# Designing a nanobody against a FeoA-like protein

The target is a ferrous iron transporter FeoA-like domain-containing protein from Eggerthellaceae, possibly just one domain of it. The site combines a leucine-rich helical surface with an adjoining strand. Every structure and binding outcome here is computed, not measured.

Target sequence: MGDEVMVLSEVKKNGVYHVKHLDGSDDLNRHLENLGFVPGESVTVVSRIAGNVIVNVKGSRVALSSELARNIVI

Starting nanobody: QVQLVESGGGLVQAGGSLRLSCAASGRIFSLLALGWFRQAQGKEREFVATISPIDGSTYYTNSVKGRFTISRDDATNTVYLQMNSLKPEDTAIYYCAAWLFVNLDHPYSSSDAHYWGQGTQVTVSS

Predicted complex (target, then binder):
Amino acid sequence: MGDEVMVLSEVKKNGVYHVKHLDGSDDLNRHLENLGFVPGESVTVVSRIAGNVIVNVKGSRVALSSELARNIVI
Amino acid sequence: QVQLVESGGGLVQAGGSLRLSCAASGRIFSLLALGWFRQAQGKEREFVATISPIDGSTYYTNSVKGRFTISRDDATNTVYLQMNSLKPEDTAIYYCAAWLFVNLDHPYSSSDAHYWGQGTQVTVSS
Repeated sequence: MGDEVMVLSEVKKNGVYHVKHLDGSDDLNRHLENLGFVPGESVTVVSRIAGNVIVNVKGSRVALSSELARNIVI
Repeated sequence: QVQLVESGGGLVQAGGSLRLSCAASGRIFSLLALGWFRQAQGKEREFVATISPIDGSTYYTNSVKGRFTISRDDATNTVYLQMNSLKPEDTAIYYCAAWLFVNLDHPYSSSDAHYWGQGTQVTVSS
């Protein structure tokens, strides 16, 4: 059993989190990095429903599906 | 890595109906939204319809409201556009588009779309 990993789709509270790394394919990670999901970047979770999130990142308000958000390790 | 494949276009008389399909293939974890654009000869590509993967809410450009219906089948990652009461003005190449994420300041903009299909021709004769 490895260390516990938390992904953005699993957060239980709104608030500020920080990106550790991305777990997606290279193509998916590049799209996320271009949006601002890079190690150390702060991500503010504004709203959550069933693992889907609305976040502020790099000054943009963005809706992410749970399937996309599970690739963002915090 | 994602392919979008449209089908269902063709020639139809005014007042008729067509159903377009767009199937997503390849490795895709989720689509935040799937939608349709169209481009008539000599015109810019324009938004037609979108459907949210989160709550299923739909949005249509005004010229198609009440005539077109977008729907999705999440089991097959397929989006449909049911086009009823077709008019010659609906003649265009119809493109499927997908957004991995939606920037809420300019949602469903064509410049933000991450994947596009090759297009399917719809021709409505008078």

Numbering is sequential along each chain, rather than by an antibody scheme. Initially, the binder's CDR3 loop dominates the interface: Leu100 and Phe101 rest against the target's helices, while Val102 and Leu104 make backbone hydrogen bonds to the strand. Each round makes swaps in the parent, the best binder so far, and is judged against it.

## Round 1

What do Leu32Ile in CDR1 and Val102Leu and His114Asn in CDR3 do?

Prediction: They are computed to be highly favorable, and this variant becomes the parent. Binder position 32, previously without a steady partner, now packs against target Ala63 and Leu64, perhaps because isoleucine's branching fits better. Asn114 adds a hydrogen bond to target His31, and Leu102 preserves the backbone bond to target Ala63. No swap can be credited alone.

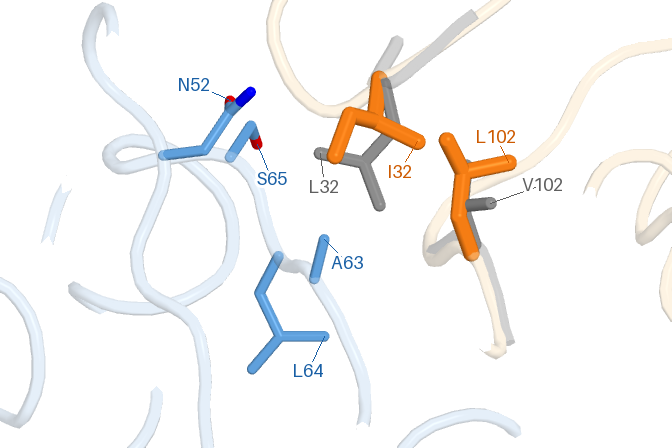
Val102Leu and Leu32Ile by target Ala63 and Leu64, with old side chains gray, new ones orange and target residues blue. Each close-up shows one of several predicted models, with close polar atoms joined by dashes; the discussion ignores those that don't recur across predictions.

## Round 2

How does the binder fare with Ile54Phe in CDR2, Phe101Gly and Asp105Gly?

Prediction: It comes out far behind, with no reliable binding mode. Binder Phe101 lay against target Leu35 and Val62, and glycine has no side chain to cover them. The other two positions had only marginal contacts.

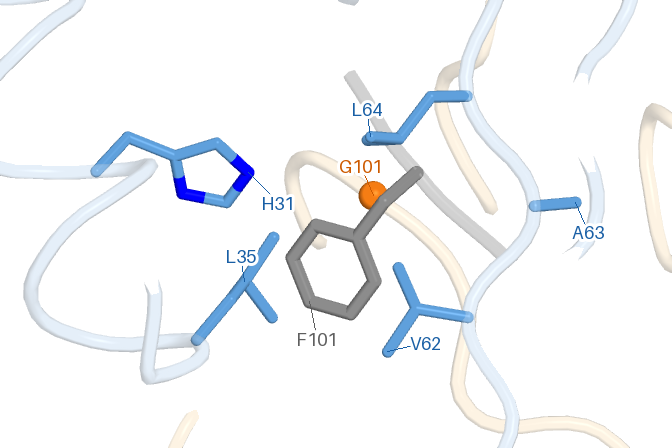
Phe101Gly with target His31, Leu35 and Val62.

## Round 3

What follows from Leu31Ile, Asp55Glu and Leu102Gln?

Prediction: The set is predicted to be very harmful. Binder Gln102 keeps the backbone bond to target Ala63, but the nanobody shifts, and Leu100's packing and Asn114's hydrogen bond with target His31 disappear. Which swap causes the movement is unclear.

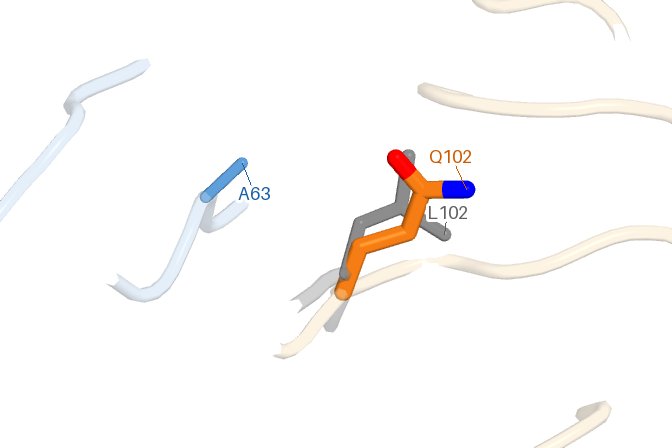
Leu102Gln beside target Ala63.

## Round 4

Where do Ile32Leu, Ile54Ser and Asn114His leave the design?

Prediction: It is inferior by the score. Binder Ser54 gains a hydrogen bond to target Asn52, but His114 lacks asparagine's bond to target His31, and Leu32 trades target Leu64 for polar Ser65. The two reversions plausibly outweigh the new bond.

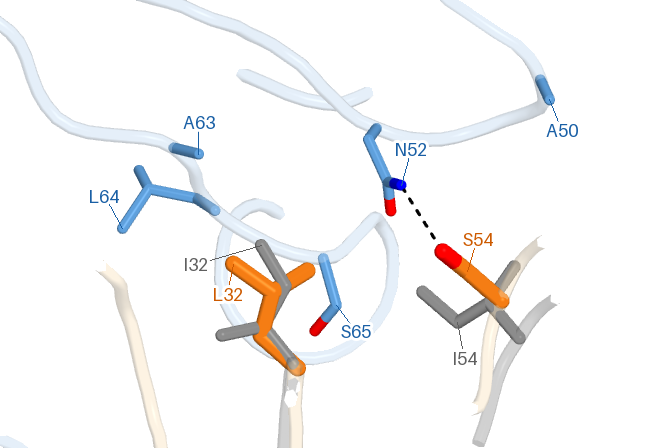
Ile32Leu and Ile54Ser near target Asn52, Leu64 and Ser65.

## Round 5

What is the effect of Phe29Ser, Leu100Gln and Asn114Asp?

Prediction: The combination is computed to be unfavorable. Binder Gln100 leaves target Leu28 and His31 for Leu68, Asp114 disengages from target His31, and Tyr115 loses its bond to target Asp27. New polar links from binder Ser29 and Arg27 to target Glu67 apparently cannot compensate.

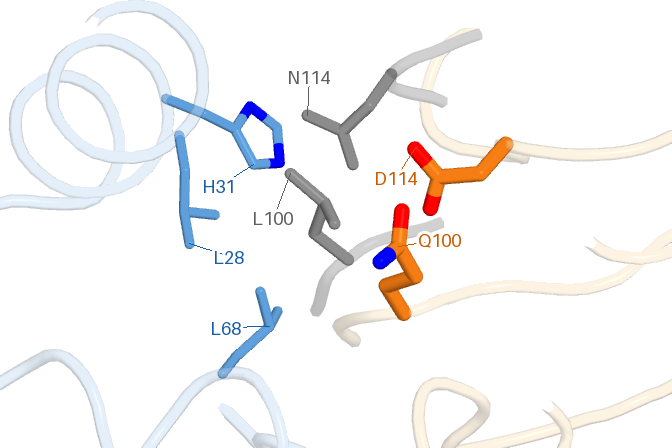
Leu100Gln and Asn114Asp with target Leu28, His31 and Leu68.

## Round 6

How do Ile54Thr, Leu104Ser and Asn114Asp compare with the parent?

Prediction: They fall far behind, and the complex cannot be modelled with confidence. Binder Leu104 covered target Ile54, Arg61 and Ala63, a surface that small, polar serine probably leaves exposed. The amide that bonded to target His31 is also gone.

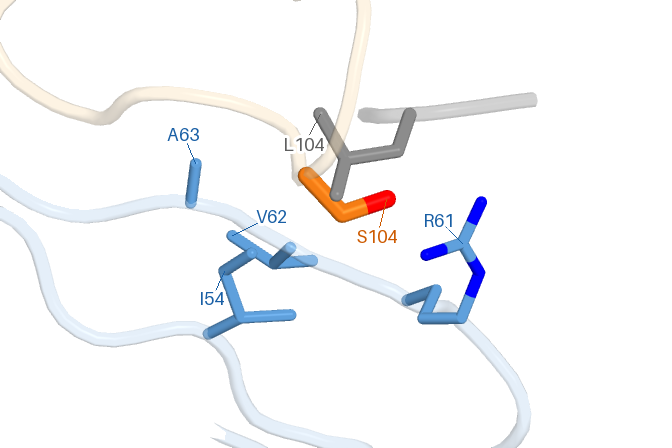
Leu104Ser, overlaid on the parent's pose, with target Ile54, Arg61 and Ala63.

## Round 7

What happens with Leu31Phe, Leu100Val and Leu102Phe?

Prediction: The result is strongly unfavorable. Binder Phe31 spreads over target Asn52 and Ala63 through Ser65, and Phe102 adds packing on target Ala63. However, the shorter Val100 no longer reaches target Leu28 or His31, and Asn114 also leaves that histidine. Extra strand contact seems a poor exchange for these helix contacts.

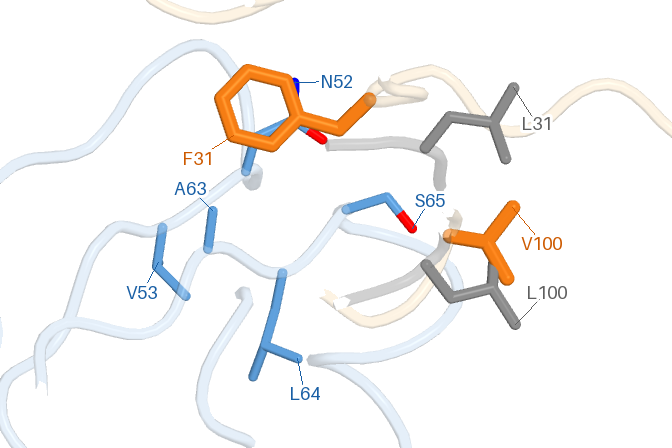
Leu31Phe and Leu100Val near target Asn52 and Ala63 through Ser65, with the parent overlaid on the new pose.

## Round 8

What comes of Phe29Leu, Asp105Thr and Tyr115Lys?

Prediction: These swaps are predicted to be very harmful, leaving the binder's placement uncertain. Its Phe29 rested against target Glu67, and its Tyr115 hydrogen-bonded to target Asp27. Lysine could in principle pair with aspartate, but its flexible chain may replace a rigid ring poorly.

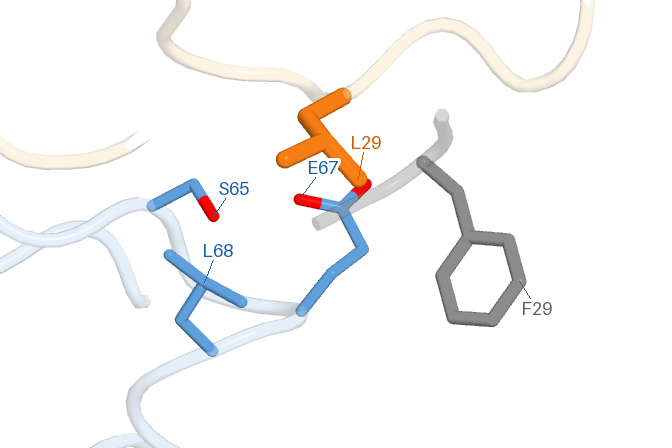
Phe29Leu with target Ser65, Glu67 and Leu68.

## Round 9

How does the design respond to Ile32Val, Asp55Val and Leu100Pro?

Prediction: By the score, it is much inferior. Binder Pro100 trades target Leu28 and His31 for Leu68 and backbone bonds to Ser65, while the smaller Val32 loses target Ala63. Binder Asn114's packing on target His31 and Tyr115's bond to target Asp27 also go, again suggesting that this helix matters.

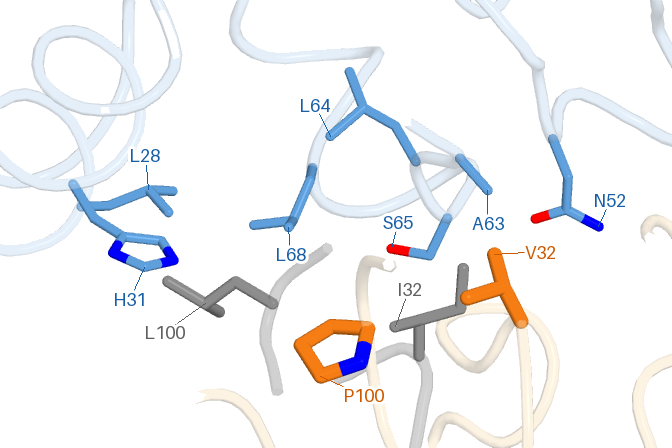
Leu100Pro and Ile32Val with target Leu28, His31, Ala63 and Ser65.

## Round 10

What do the adjacent swaps Asn103Asp, Leu104Ser and Asp105Thr do?

Prediction: They are computed to be highly unfavorable, and no trustworthy complex emerges. Binder positions 103 and 105 only grazed the target's strand, so losing Leu104's hydrophobic cover is the likeliest explanation, as in round 6.

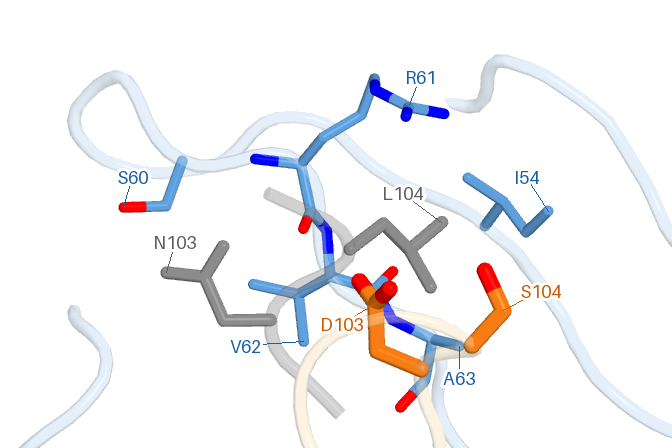
Leu104Ser and Asn103Asp, overlaid on the parent's pose, by target Ile54 and Ser60 through Ala63.

## Round 11

What results from Leu31Gln, Asp105Gln and Tyr115His?

Prediction: The variant lands far behind, without a dependable pose. Of the replaced binder residues, only Tyr115 made a firm contact, its hydrogen bond to target Asp27. Histidine may be too short to reproduce it.

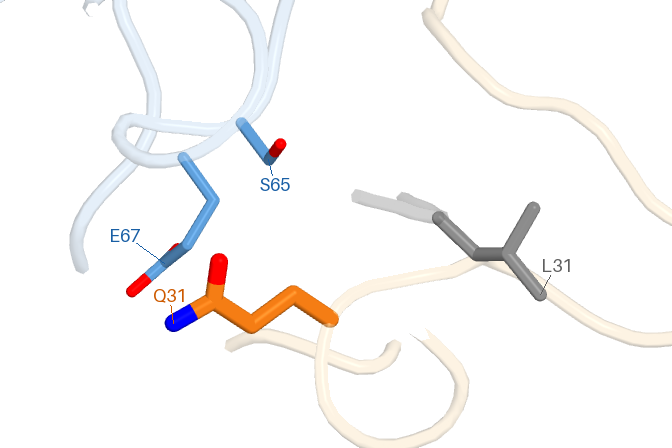
Leu31Gln, overlaid on the parent's pose, near target Ser65 and Glu67.

## Round 12

How do Leu31Met, Ile54Asp and Asp105Ser fare?

Prediction: They are predicted to be very harmful, and the binding mode is again unresolved. All three binder positions merely brushed the target, so lost contacts do not explain this. Asp105 may support CDR3's shape, though it is never changed alone.

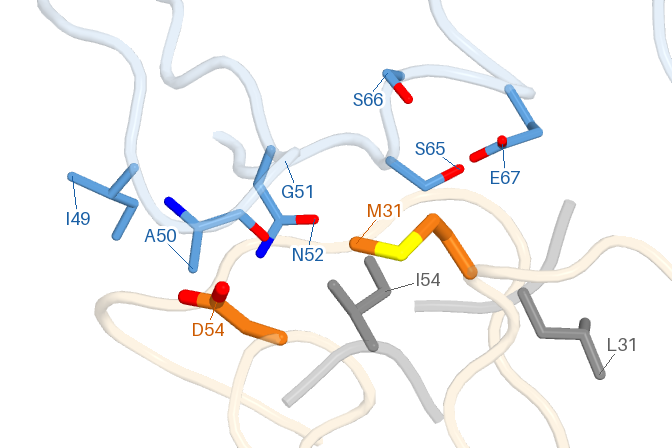
Leu31Met and Ile54Asp, overlaid on the parent's pose, near target Asn52 and Ser65.

## Round 13

What is the outcome of Ser30Ile, Leu31Phe and Ser110Glu?

Prediction: This variant comes out far ahead and replaces the round 1 parent. Binder Ile30 keeps the backbone bond to target Ser65 and adds packing against target Leu28, Glu67 and Leu68, a natural setting for a nonpolar side chain. Binder Arg27 gains a salt bridge to target Glu67, and Phe29 a backbone bond to target Ser65. With Phe31 making little contact and Glu110 nothing steady, Ile30 is the likeliest contributor.

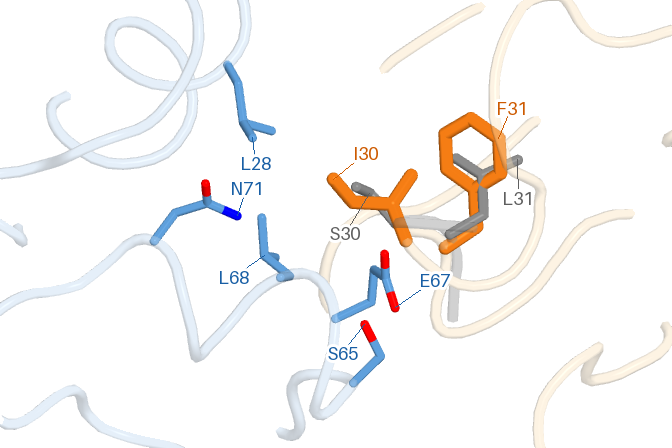
Ser30Ile and Leu31Phe with target Leu28, Ser65, Glu67 and Leu68.

## Round 14

What do Ile54Ser, His106Asn and Ala113Val bring?

Prediction: They are predicted to be helpful and are carried forward. Binder Ser54 exchanges packing on target Ser65 for a hydrogen bond to target Asn52, as it formed in round 4, but now with Ile32 and Asn114 intact. Binder Ile32 also reaches target Asn52, and Phe101 gains target His31 and Leu32. Positions 106 and 113 have no steady contacts, so any contribution is probably indirect.

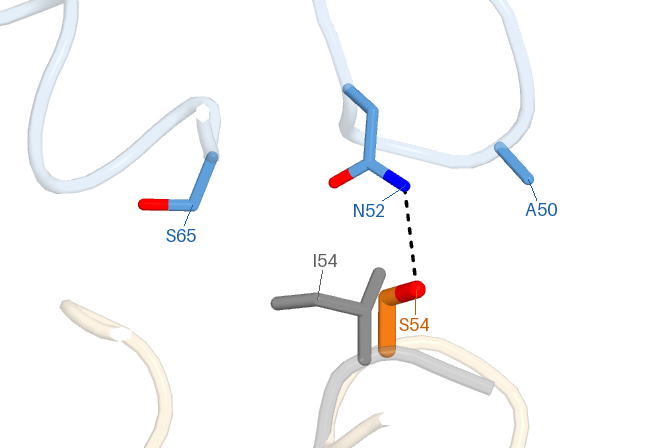
Ile54Ser with target Ala50, Asn52 and Ser65.

## Round 15

What happens with Ser54Gly, Phe101Leu and Tyr115Pro?

Prediction: The change is strongly unfavorable. Binder Gly54 cannot supply serine's bond to target Asn52, and Pro115 abandons target Asp27 and His31. Leu101 retains target Leu35 and Val62 and picks up Leu64, but loses His31, Leu32 and Leu68, suggesting that it underfills the ring's space.

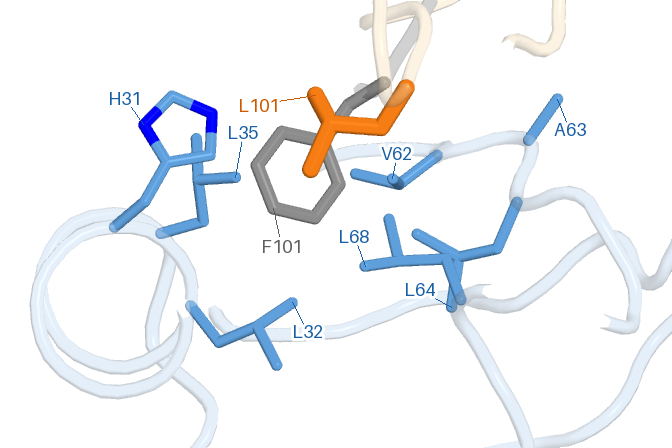
Phe101Leu among target His31, Leu32, Leu35, Val62 and Leu68.

## Round 16

How do Ile30Phe, Leu102Ile and Asn103Gly perform?

Prediction: They come out far behind. Binder Phe30 keeps isoleucine's partners, Ile102 still bonds to target Ala63's backbone, and position 103 stays peripheral. The contacts do not account for the drop, though crowding or a looser CDR3 might.

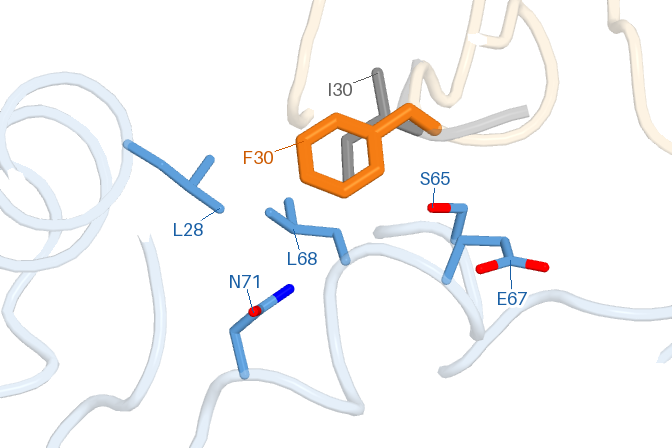
Ile30Phe with target Leu28, Ser65, Glu67 and Leu68.

## What the target wants

The round 14 design is best overall, with a confidently modelled interface and a large predicted advantage over the start. It carries the swaps of rounds 1, 13 and 14.

Final nanobody: QVQLVESGGGLVQAGGSLRLSCAASGRIFIFIALGWFRQAQGKEREFVATISPSDGSTYYTNSVKGRFTISRDDATNTVYLQMNSLKPEDTAIYYCAAWLFLNLDNPYSESDVNYWGQGTQVTVSS

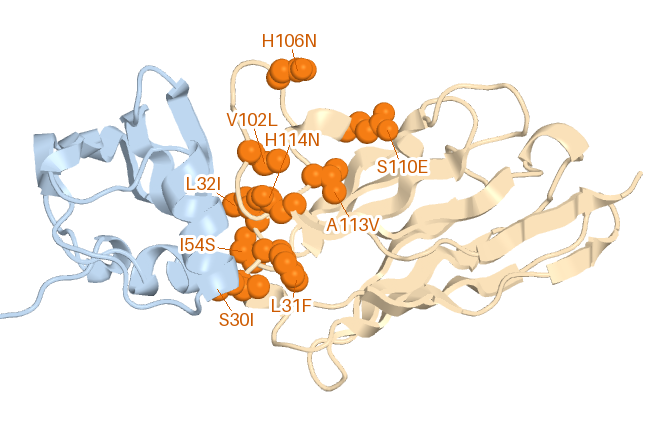
The final complex, with the target pale blue, the binder pale orange and side chains that differ from the start as orange spheres.

The predictions favor hydrophobic cover of the target's helices: binder Ile30 and Leu100 against target Leu28 and Leu68, and aromatic Phe101 across target His31, Leu32, Leu35, Val62 and Leu68. Along the strand, they favor nonpolar binder Ile32 and Leu104, with backbone bonds from binder positions 102 and 104 to target Ala63 and Arg61.

Around this core, they favor matched polar partners: binder Asn114 with target His31, Tyr115 with target Asp27, Ser54 with target Asn52, and Arg27 with target Glu67.

They disfavor smaller or polar side chains at binder positions 100, 101 and 104, replacing Asn114, Tyr115 or Asp105, and gaining contacts elsewhere at the expense of target His31. Because swaps come in groups, each single-position preference remains an inference.